Substitutions in a minibinder against a flavin reductase

The target is a flavin reductase from Alphaproteobacteria.

Target sequence: MSASAQLQPTAHHQEGERASLASADREAFIAAMSGAVTGVHVVATEGPAGQFGVTVSAVASVSADPPIVLACVNRRSPAADAIRRNGVFSINLLADHQTQVSDVFAGRAPDRAAFDFGCAEWREGPTGCKLLKDAVASFDCVVENVCDAGTHVVLFGRVVHALGAGHTPLAHHRRTYCTASPIAAQT

Starting minibinder: MTPEHRRQIAEYLEQALEIAQKPSTPENMERLDEVIDQALAYMKQYAGTDPEIKVVYDHVIHVAMNVTDVHQVDSVPKQLRDLIERVR

This is the structural model for those sequences.
Amino acid sequence: MSASAQLQPTAHHQEGERASLASADREAFIAAMSGAVTGVHVVATEGPAGQFGVTVSAVASVSADPPIVLACVNRRSPAADAIRRNGVFSINLLADHQTQVSDVFAGRAPDRAAFDFGCAEWREGPTGCKLLKDAVASFDCVVENVCDAGTHVVLFGRVVHALGAGHTPLAHHRRTYCTASPIAAQT
Amino acid sequence: MTPEHRRQIAEYLEQALEIAQKPSTPENMERLDEVIDQALAYMKQYAGTDPEIKVVYDHVIHVAMNVTDVHQVDSVPKQLRDLIERVR
Repeated sequence: MSASAQLQPTAHHQEGERASLASADREAFIAAMSGAVTGVHVVATEGPAGQFGVTVSAVASVSADPPIVLACVNRRSPAADAIRRNGVFSINLLADHQTQVSDVFAGRAPDRAAFDFGCAEWREGPTGCKLLKDAVASFDCVVENVCDAGTHVVLFGRVVHALGAGHTPLAHHRRTYCTASPIAAQT
Repeated sequence: MTPEHRRQIAEYLEQALEIAQKPSTPENMERLDEVIDQALAYMKQYAGTDPEIKVVYDHVIHVAMNVTDVHQVDSVPKQLRDLIERVR
């Protein structure tokens, strides 16, 4: 049900006009976003609602105190509902040698079952969630909040365990896998 | 999976592939989404009792997600071709 068909010409006149602006063209948005360097991540959950994992591109640090991260998961993924019901998830920042893991949890490995955790080695975190061995970093989280946003949900996780390693990251840039190198520093 | 199921699933996936190979206009994206949803709705009727359909169903969920992903959308045609090959 739409919230309101009428916009009031009151103190909120500017807000009503801005809210009615059309969204950007999809192709233009995708092209522009492809220019960003974005990490490659696997979000995983474990619990009574099932074990699932999904490759995601949108992860950010939100707060250091308390430690909070966010991840965006497509609502069509069974991981999205399972995370809500399990109340826990991990975020695993993939290393540049882990493109196979990314492919499995993004559905690009047709010879494997969807959500095939057997594609890699994992450790168990305090929440019971799987933490990817040799990832750049893993964050084991309790769900703090969940917000709907178009095709995705935004998961806010309070981090109860964090691991880091010295591996170089897997990323996307211009829709191609890439990695990161330091810009040559002054020496 | 029965021969009838194979033919029907392949038909949906072939329709989706045809659309996915066209320019990513809003009209084509709506059409693609509709065909994918039709495929998922069809398979959902049987995925609880047919493990082979369940596997294809789960992979088509990935296709549906990747259609709306900035970084994954280019993989959709290959994913569909691989699934068509699996279902034949």

Nothing here is measured: all structures and effects on binding are a model's predictions.

1. The binder first receives glutamate in place of His71 and isoleucine in place of Gln72, both in a loop. His71 hydrogen-bonds to target Thr38 and rests against target His172, while Gln72 hydrogen-bonds to target Arg108. The pair is predicted to improve binding and becomes the working design. Glu71 keeps both histidine contacts and Ile72 lies against the arginine, leaving the source of the gain unclear.

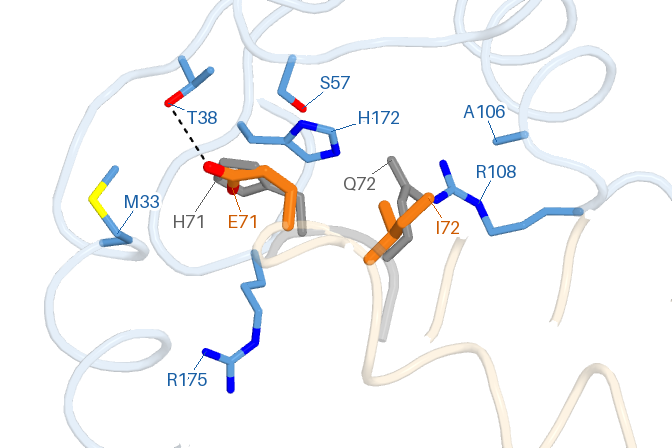
Glutamate in place of His71 and isoleucine in place of Gln72 (old side chains gray, new orange), near target Thr38, Arg108 and His172 (blue). Each close-up shows one of several predicted models, with close polar atoms joined by dashes; the text follows the consensus of the predictions, so the two can differ.

2. Next come glutamine in place of Ser24, a loop residue hydrogen-bonded to target Arg26 and Glu27, and aspartate in place of Ser75, which touches target Arg108 from helix 4. By the model, this variant is less likely to bind. Gln24 loses the bonds to Glu27, and binder positions 72 and 75 both leave Arg108; either loss could matter.

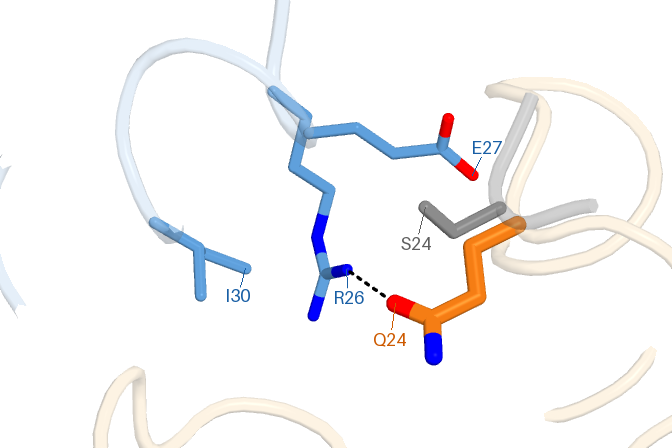
Glutamine in place of Ser24, near target Arg26 and Glu27.

3. This step combines tyrosine in place of Ser24, the partner of target Arg26 and Glu27, with proline in place of Thr68, which contacts target Asn74 and Thr151 from helix 3. Binding is predicted to be severely impaired. Both new residues only graze the target. Lost hydrogen bonds probably contribute, and proline may also distort the helix end.

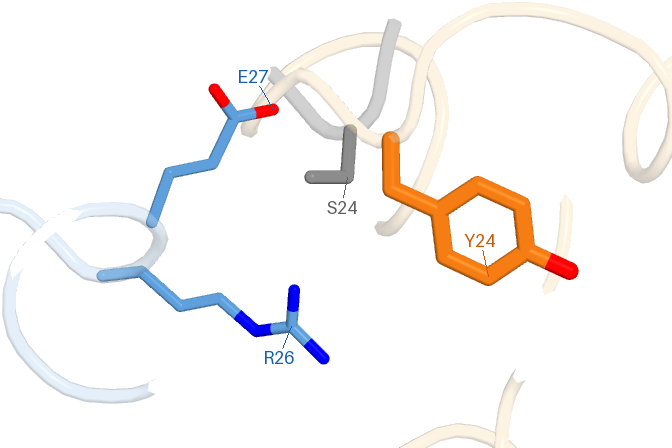
Tyrosine in place of Ser24, near target Arg26 and Glu27.

4. Two binder residues touching target Arg108 change, with glutamine in place of Ile72 and alanine in place of Ser75. Predicted binding is essentially unchanged, and the working design stands. Gln72 regains its hydrogen bond and Ala75 still touches the arginine, suggesting that neither the isoleucine nor the serine hydroxyl is essential.

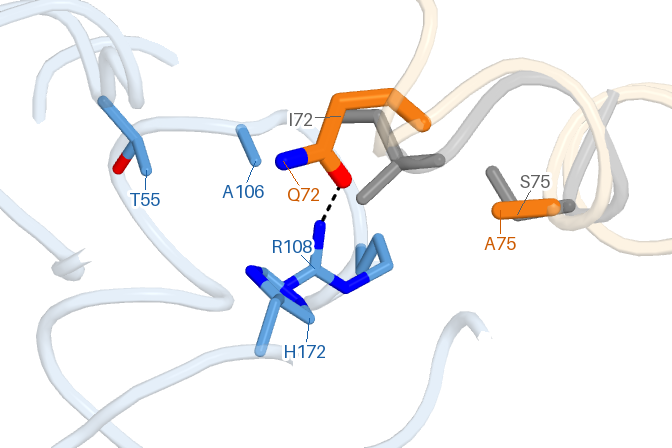
Glutamine in place of Ile72 and alanine in place of Ser75, near target Arg108.

5. The binder takes serine in place of Glu71, which contacts target Thr38 and His172, and glutamine in place of Asp74, which forms a salt bridge from helix 4 to target Arg175. These substitutions are predicted to impair binding. Ser71 bonds to target Ser57 instead, and Gln74 touches the arginine without pairing charges. Shorter reach, the lost bridge or both may be responsible.

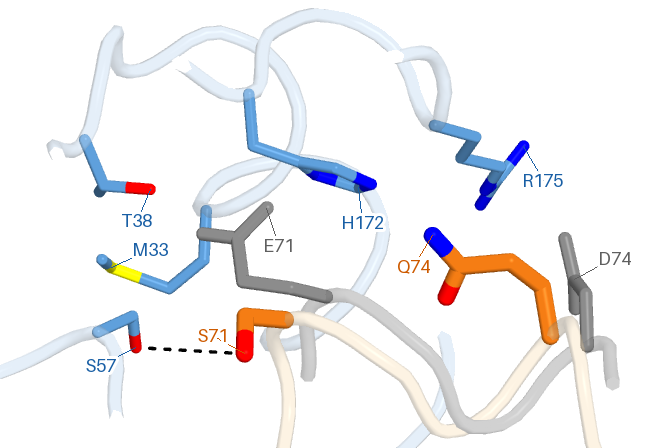
Serine in place of Glu71 and glutamine in place of Asp74, near target Thr38, Ser57 and Arg175.

6. Helix 3 receives tyrosine in place of His62, which lies against target Ala106, Gly107 and Phe115 and bonds to the glycine backbone. The model finds this design less likely to bind. Tyr62 touches more of the target and bonds to its backbone at Val104 and Phe115, but the Gly107 bond disappears. The larger ring may fit poorly despite its added contacts.

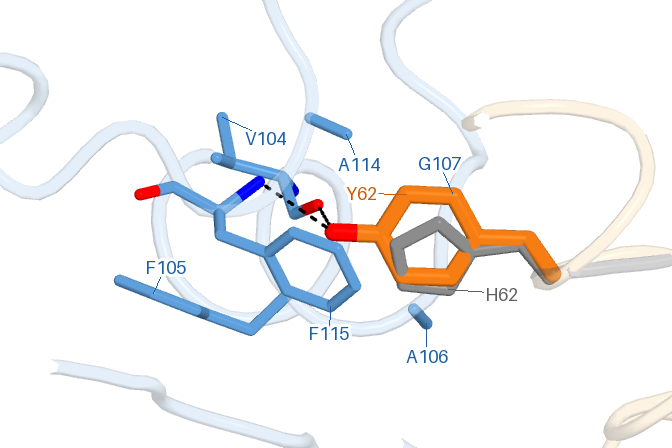
Tyrosine in place of His62, near target Val104, Gly107 and Phe115.

7. This step puts leucine in place of Met65, which contacts target Val54, Asn74, Arg76 and Ser77 from helix 3, and histidine in place of Gln79, bonded from helix 4 to the backbone of target Gly107. The result is far less likely to bind, by the model. His79 retains its bond, whereas Leu65 loses Val54 and a backbone bond to Asn74. Branched leucine may fit badly, though its effect is not isolated.

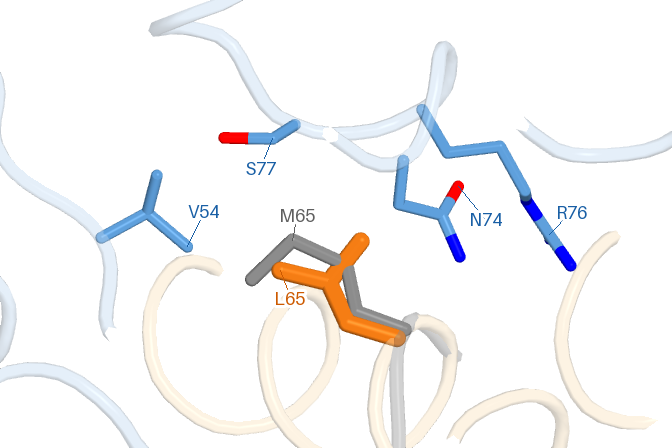
Leucine in place of Met65, near target Val54, Asn74 and Ser77.

8. The substitutions are glutamine in place of Leu40, which grazes target Arg76 from helix 2, and tryptophan in place of Val70, a loop residue against target Phe29, Ile30 and Met33. Predicted binding holds level, and neither is kept. Gln40 makes no lasting contact, while Trp70 covers target Ile30, Met33, Ser34 and Thr38. This largely nonpolar patch apparently accepts bulk.

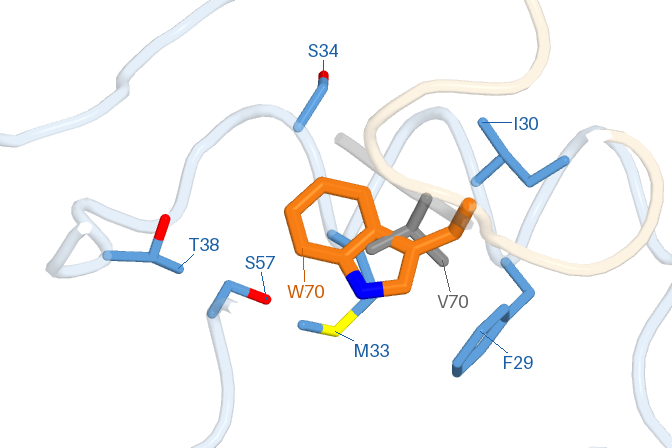
Tryptophan in place of Val70, near target Phe29, Ile30 and Met33.

9. Helix 2 takes tryptophan in place of Asp37, salt-bridged to target Arg76, and helix 3 takes isoleucine in place of Asp58, which touches target Phe115. The pair is predicted to impair binding greatly. Trp37 rests on the arginine and Ile58 on target Ala114 and Phe115. Nonpolar contact seems a poor exchange for these carboxylates, although the bridge also vanishes in step 8 without a net penalty.

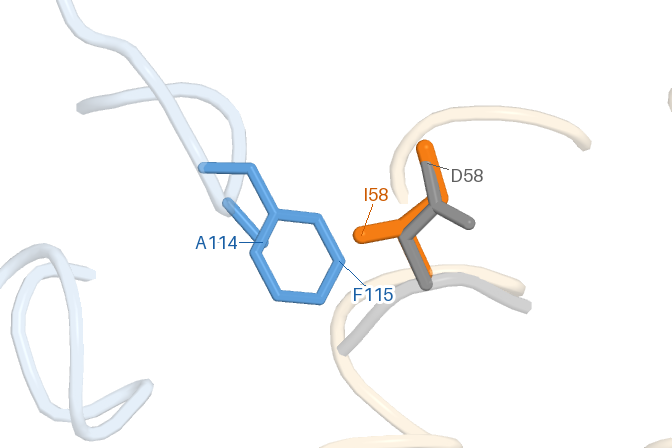
Isoleucine in place of Asp58, near target Ala114 and Phe115.

10. Next are histidine in place of Pro23, a loop residue skimming target Glu27, and aspartate in place of Val73, which meets target Ile30 from helix 4. By the model, binding becomes less likely. His23 bonds to Glu27, but Asp73 leaves Ile30 and binder Ser24 leaves target Arg26. Losing a nonpolar contact or the proline's rigidity could explain this.

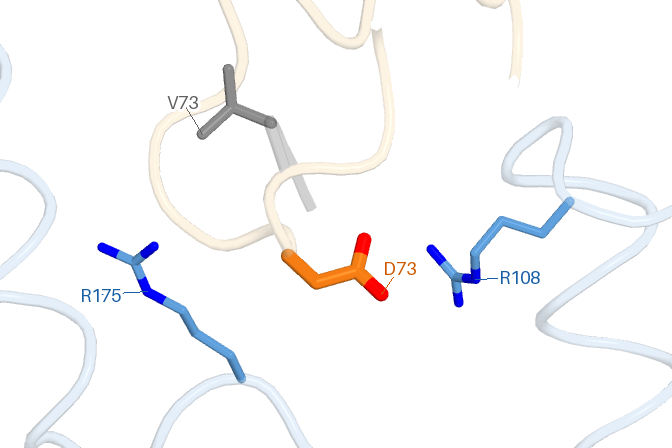
Aspartate in place of Val73, with the old binder overlaid on the new pose, near target Arg108 and Arg175.

11. The binder receives threonine in place of Leu40, marginally touching target Arg76, and lysine in place of Val70, seated on target Phe29, Ile30 and Met33. The model makes this variant much less likely to bind. Thr40 has no stable partner, and Lys70 keeps only Ile30. Since step 8 tolerates a polar residue at position 40, charge on the nonpolar patch is the likelier cause.

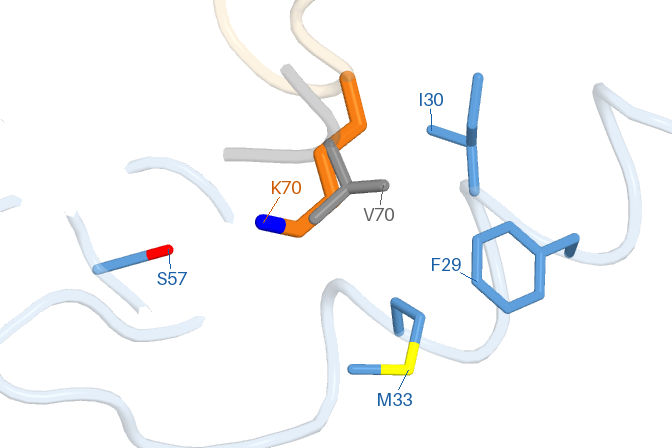
Lysine in place of Val70, near target Phe29, Ile30 and Met33.

12. Helix 3 takes valine in place of His62, which contacts target Ala106, Gly107 and Phe115, and tryptophan in place of Ala64, beside target Arg76. Together they are predicted to impair binding. Val62 loses Ala106 and the Gly107 hydrogen bond. Trp64 engages Arg76, whose bridge to binder Asp37 disappears. Lost polar contacts or crowding may be the cost.

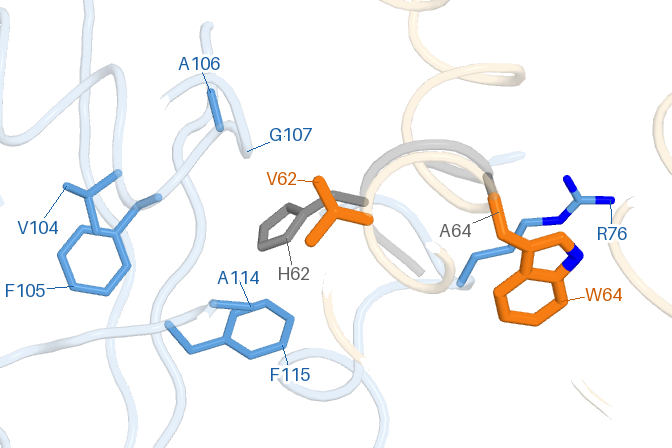
Valine in place of His62 and tryptophan in place of Ala64, near target Arg76, Gly107 and Phe115.

13. This step puts glutamate in place of Asp69, a loop residue that only brushes target Ser57. The substitution is predicted to improve binding and enters the working design. Glu69 hydrogen-bonds to target Asn74 and His152, probably because an extra methylene brings its carboxylate within reach.

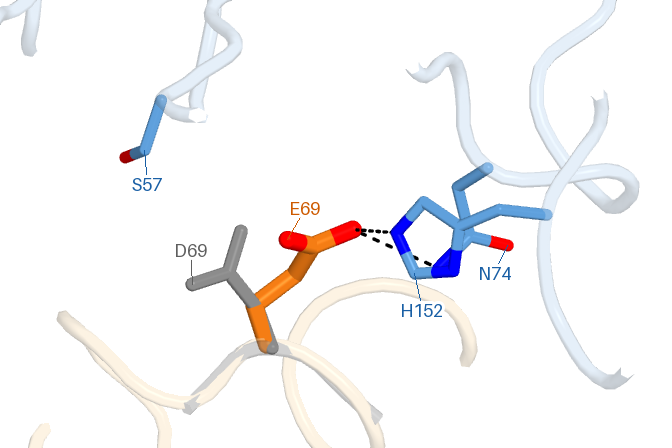
Glutamate in place of Asp69, near target Ser57, Asn74 and His152.

14. Next come phenylalanine in place of Val55, a helix 3 residue without a steady partner, and glutamine in place of Ile72, which touches target Arg108. The design is more likely to bind, by the model, and both are carried forward. Phe55 reaches target Arg112 and Ala113, and Gln72 bonds to Arg108. The neutral result with Gln72 in step 4 points toward the new ring, without proving it responsible.

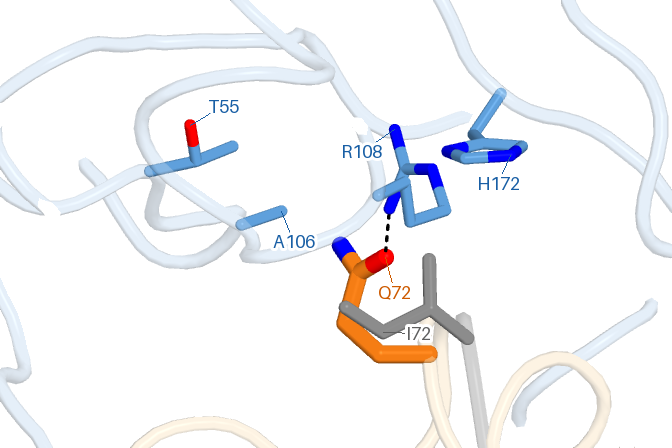
Glutamine in place of Ile72, near target Arg108.

15. The binder takes glutamate in place of Met65, now against target Asn74, Arg76 and Ser77, and glutamine in place of Asp82, which meets target Pro110 from helix 4. Predicted binding stays about the same, so neither is retained. Both preserve these contacts, and Glu65 adds hydrogen bonds to Ser77, perhaps offset by the cost of burying a charge.

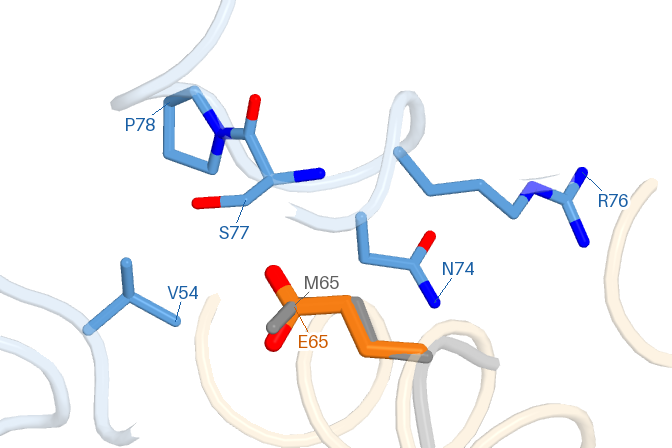
Glutamate in place of Met65, near target Asn74, Arg76 and Ser77.

16. Helix 3 receives alanine in place of Val67, whose backbone bonds to target Arg26, and asparagine in place of Thr68, which contacts target Asn74 and Thr151. The model finds binding about equally likely, and the working design stands. Ala67 keeps the backbone bond, while Asn68 moves its hydrogen bond from Asn74 to Arg26, apparently an even trade.

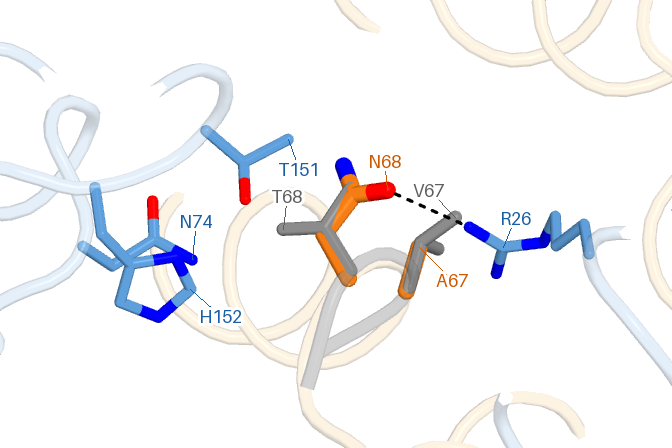
Alanine in place of Val67 and asparagine in place of Thr68, near target Arg26, Asn74 and Thr151.

17. This step pairs tyrosine in place of Ile36, a helix 2 residue lacking stable target contact, with asparagine in place of Glu71, the partner of target Thr38 and His172. No appreciable change in binding is predicted, and neither is adopted. Tyr36 remains unengaged. Asn71 keeps both contacts and bonds to target Ser57, suggesting that charge is dispensable here.

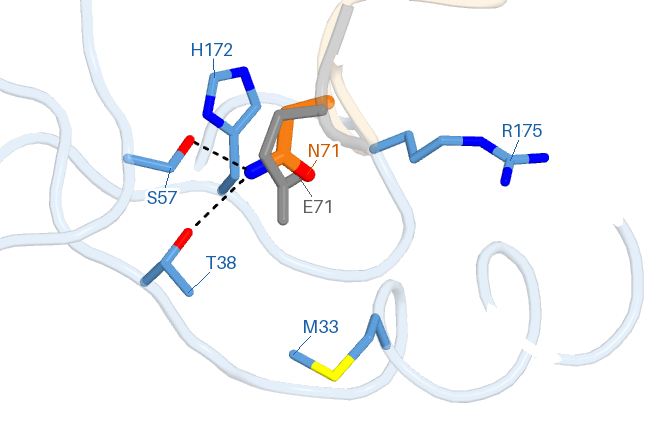
Asparagine in place of Glu71, near target Thr38, Ser57 and His172.

The best design is that of step 14, which by the model is far more likely to bind than the start and has a confidently predicted interface. It carries Phe55, Glu69 and Glu71, with the original Gln72 restored.

Final sequence: MTPEHRRQIAEYLEQALEIAQKPSTPENMERLDEVIDQALAYMKQYAGTDPEIKFVYDHVIHVAMNVTEVEQVDSVPKQLRDLIERVR

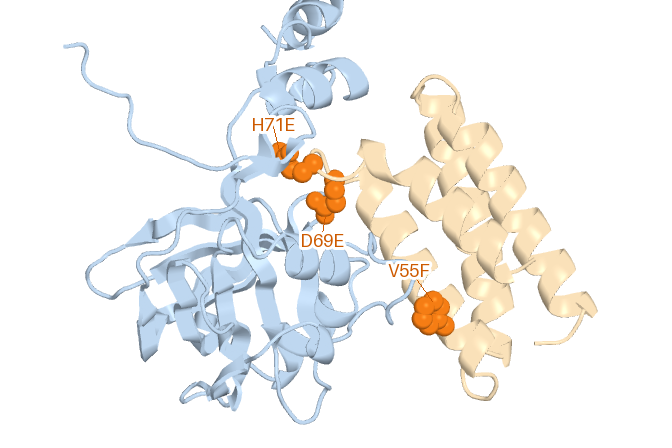
The final complex, with the target pale blue, the binder pale orange and side chains that differ from the start as orange spheres.

The predictions favor an interface carried by binder helix 3 and the following loop. The clearest gain is glutamate at position 69, long enough to reach target Asn74 and His152. Paired substitutions suggest glutamate or asparagine at 71 for target Thr38, an aromatic ring at 55 for target Arg112 and Ala113, and a nonpolar residue, small or large, at 70 for target Ile30 and Met33. Histidine appears best at 62, and position 65 accepts unbranched methionine or glutamate.

Around this core, the predictions favor keeping binder Ser24 and Val73, along with Asp37 and Asp74 opposite target Arg76 and Arg175. They disfavor tyrosine at 62. With less certainty, because each is tested alongside another substitution, they also disfavor charge at 70, 73 or 75, proline at 68, leucine at 65, larger residues at 24, and nonpolar replacements for the aspartates at 37 and 58.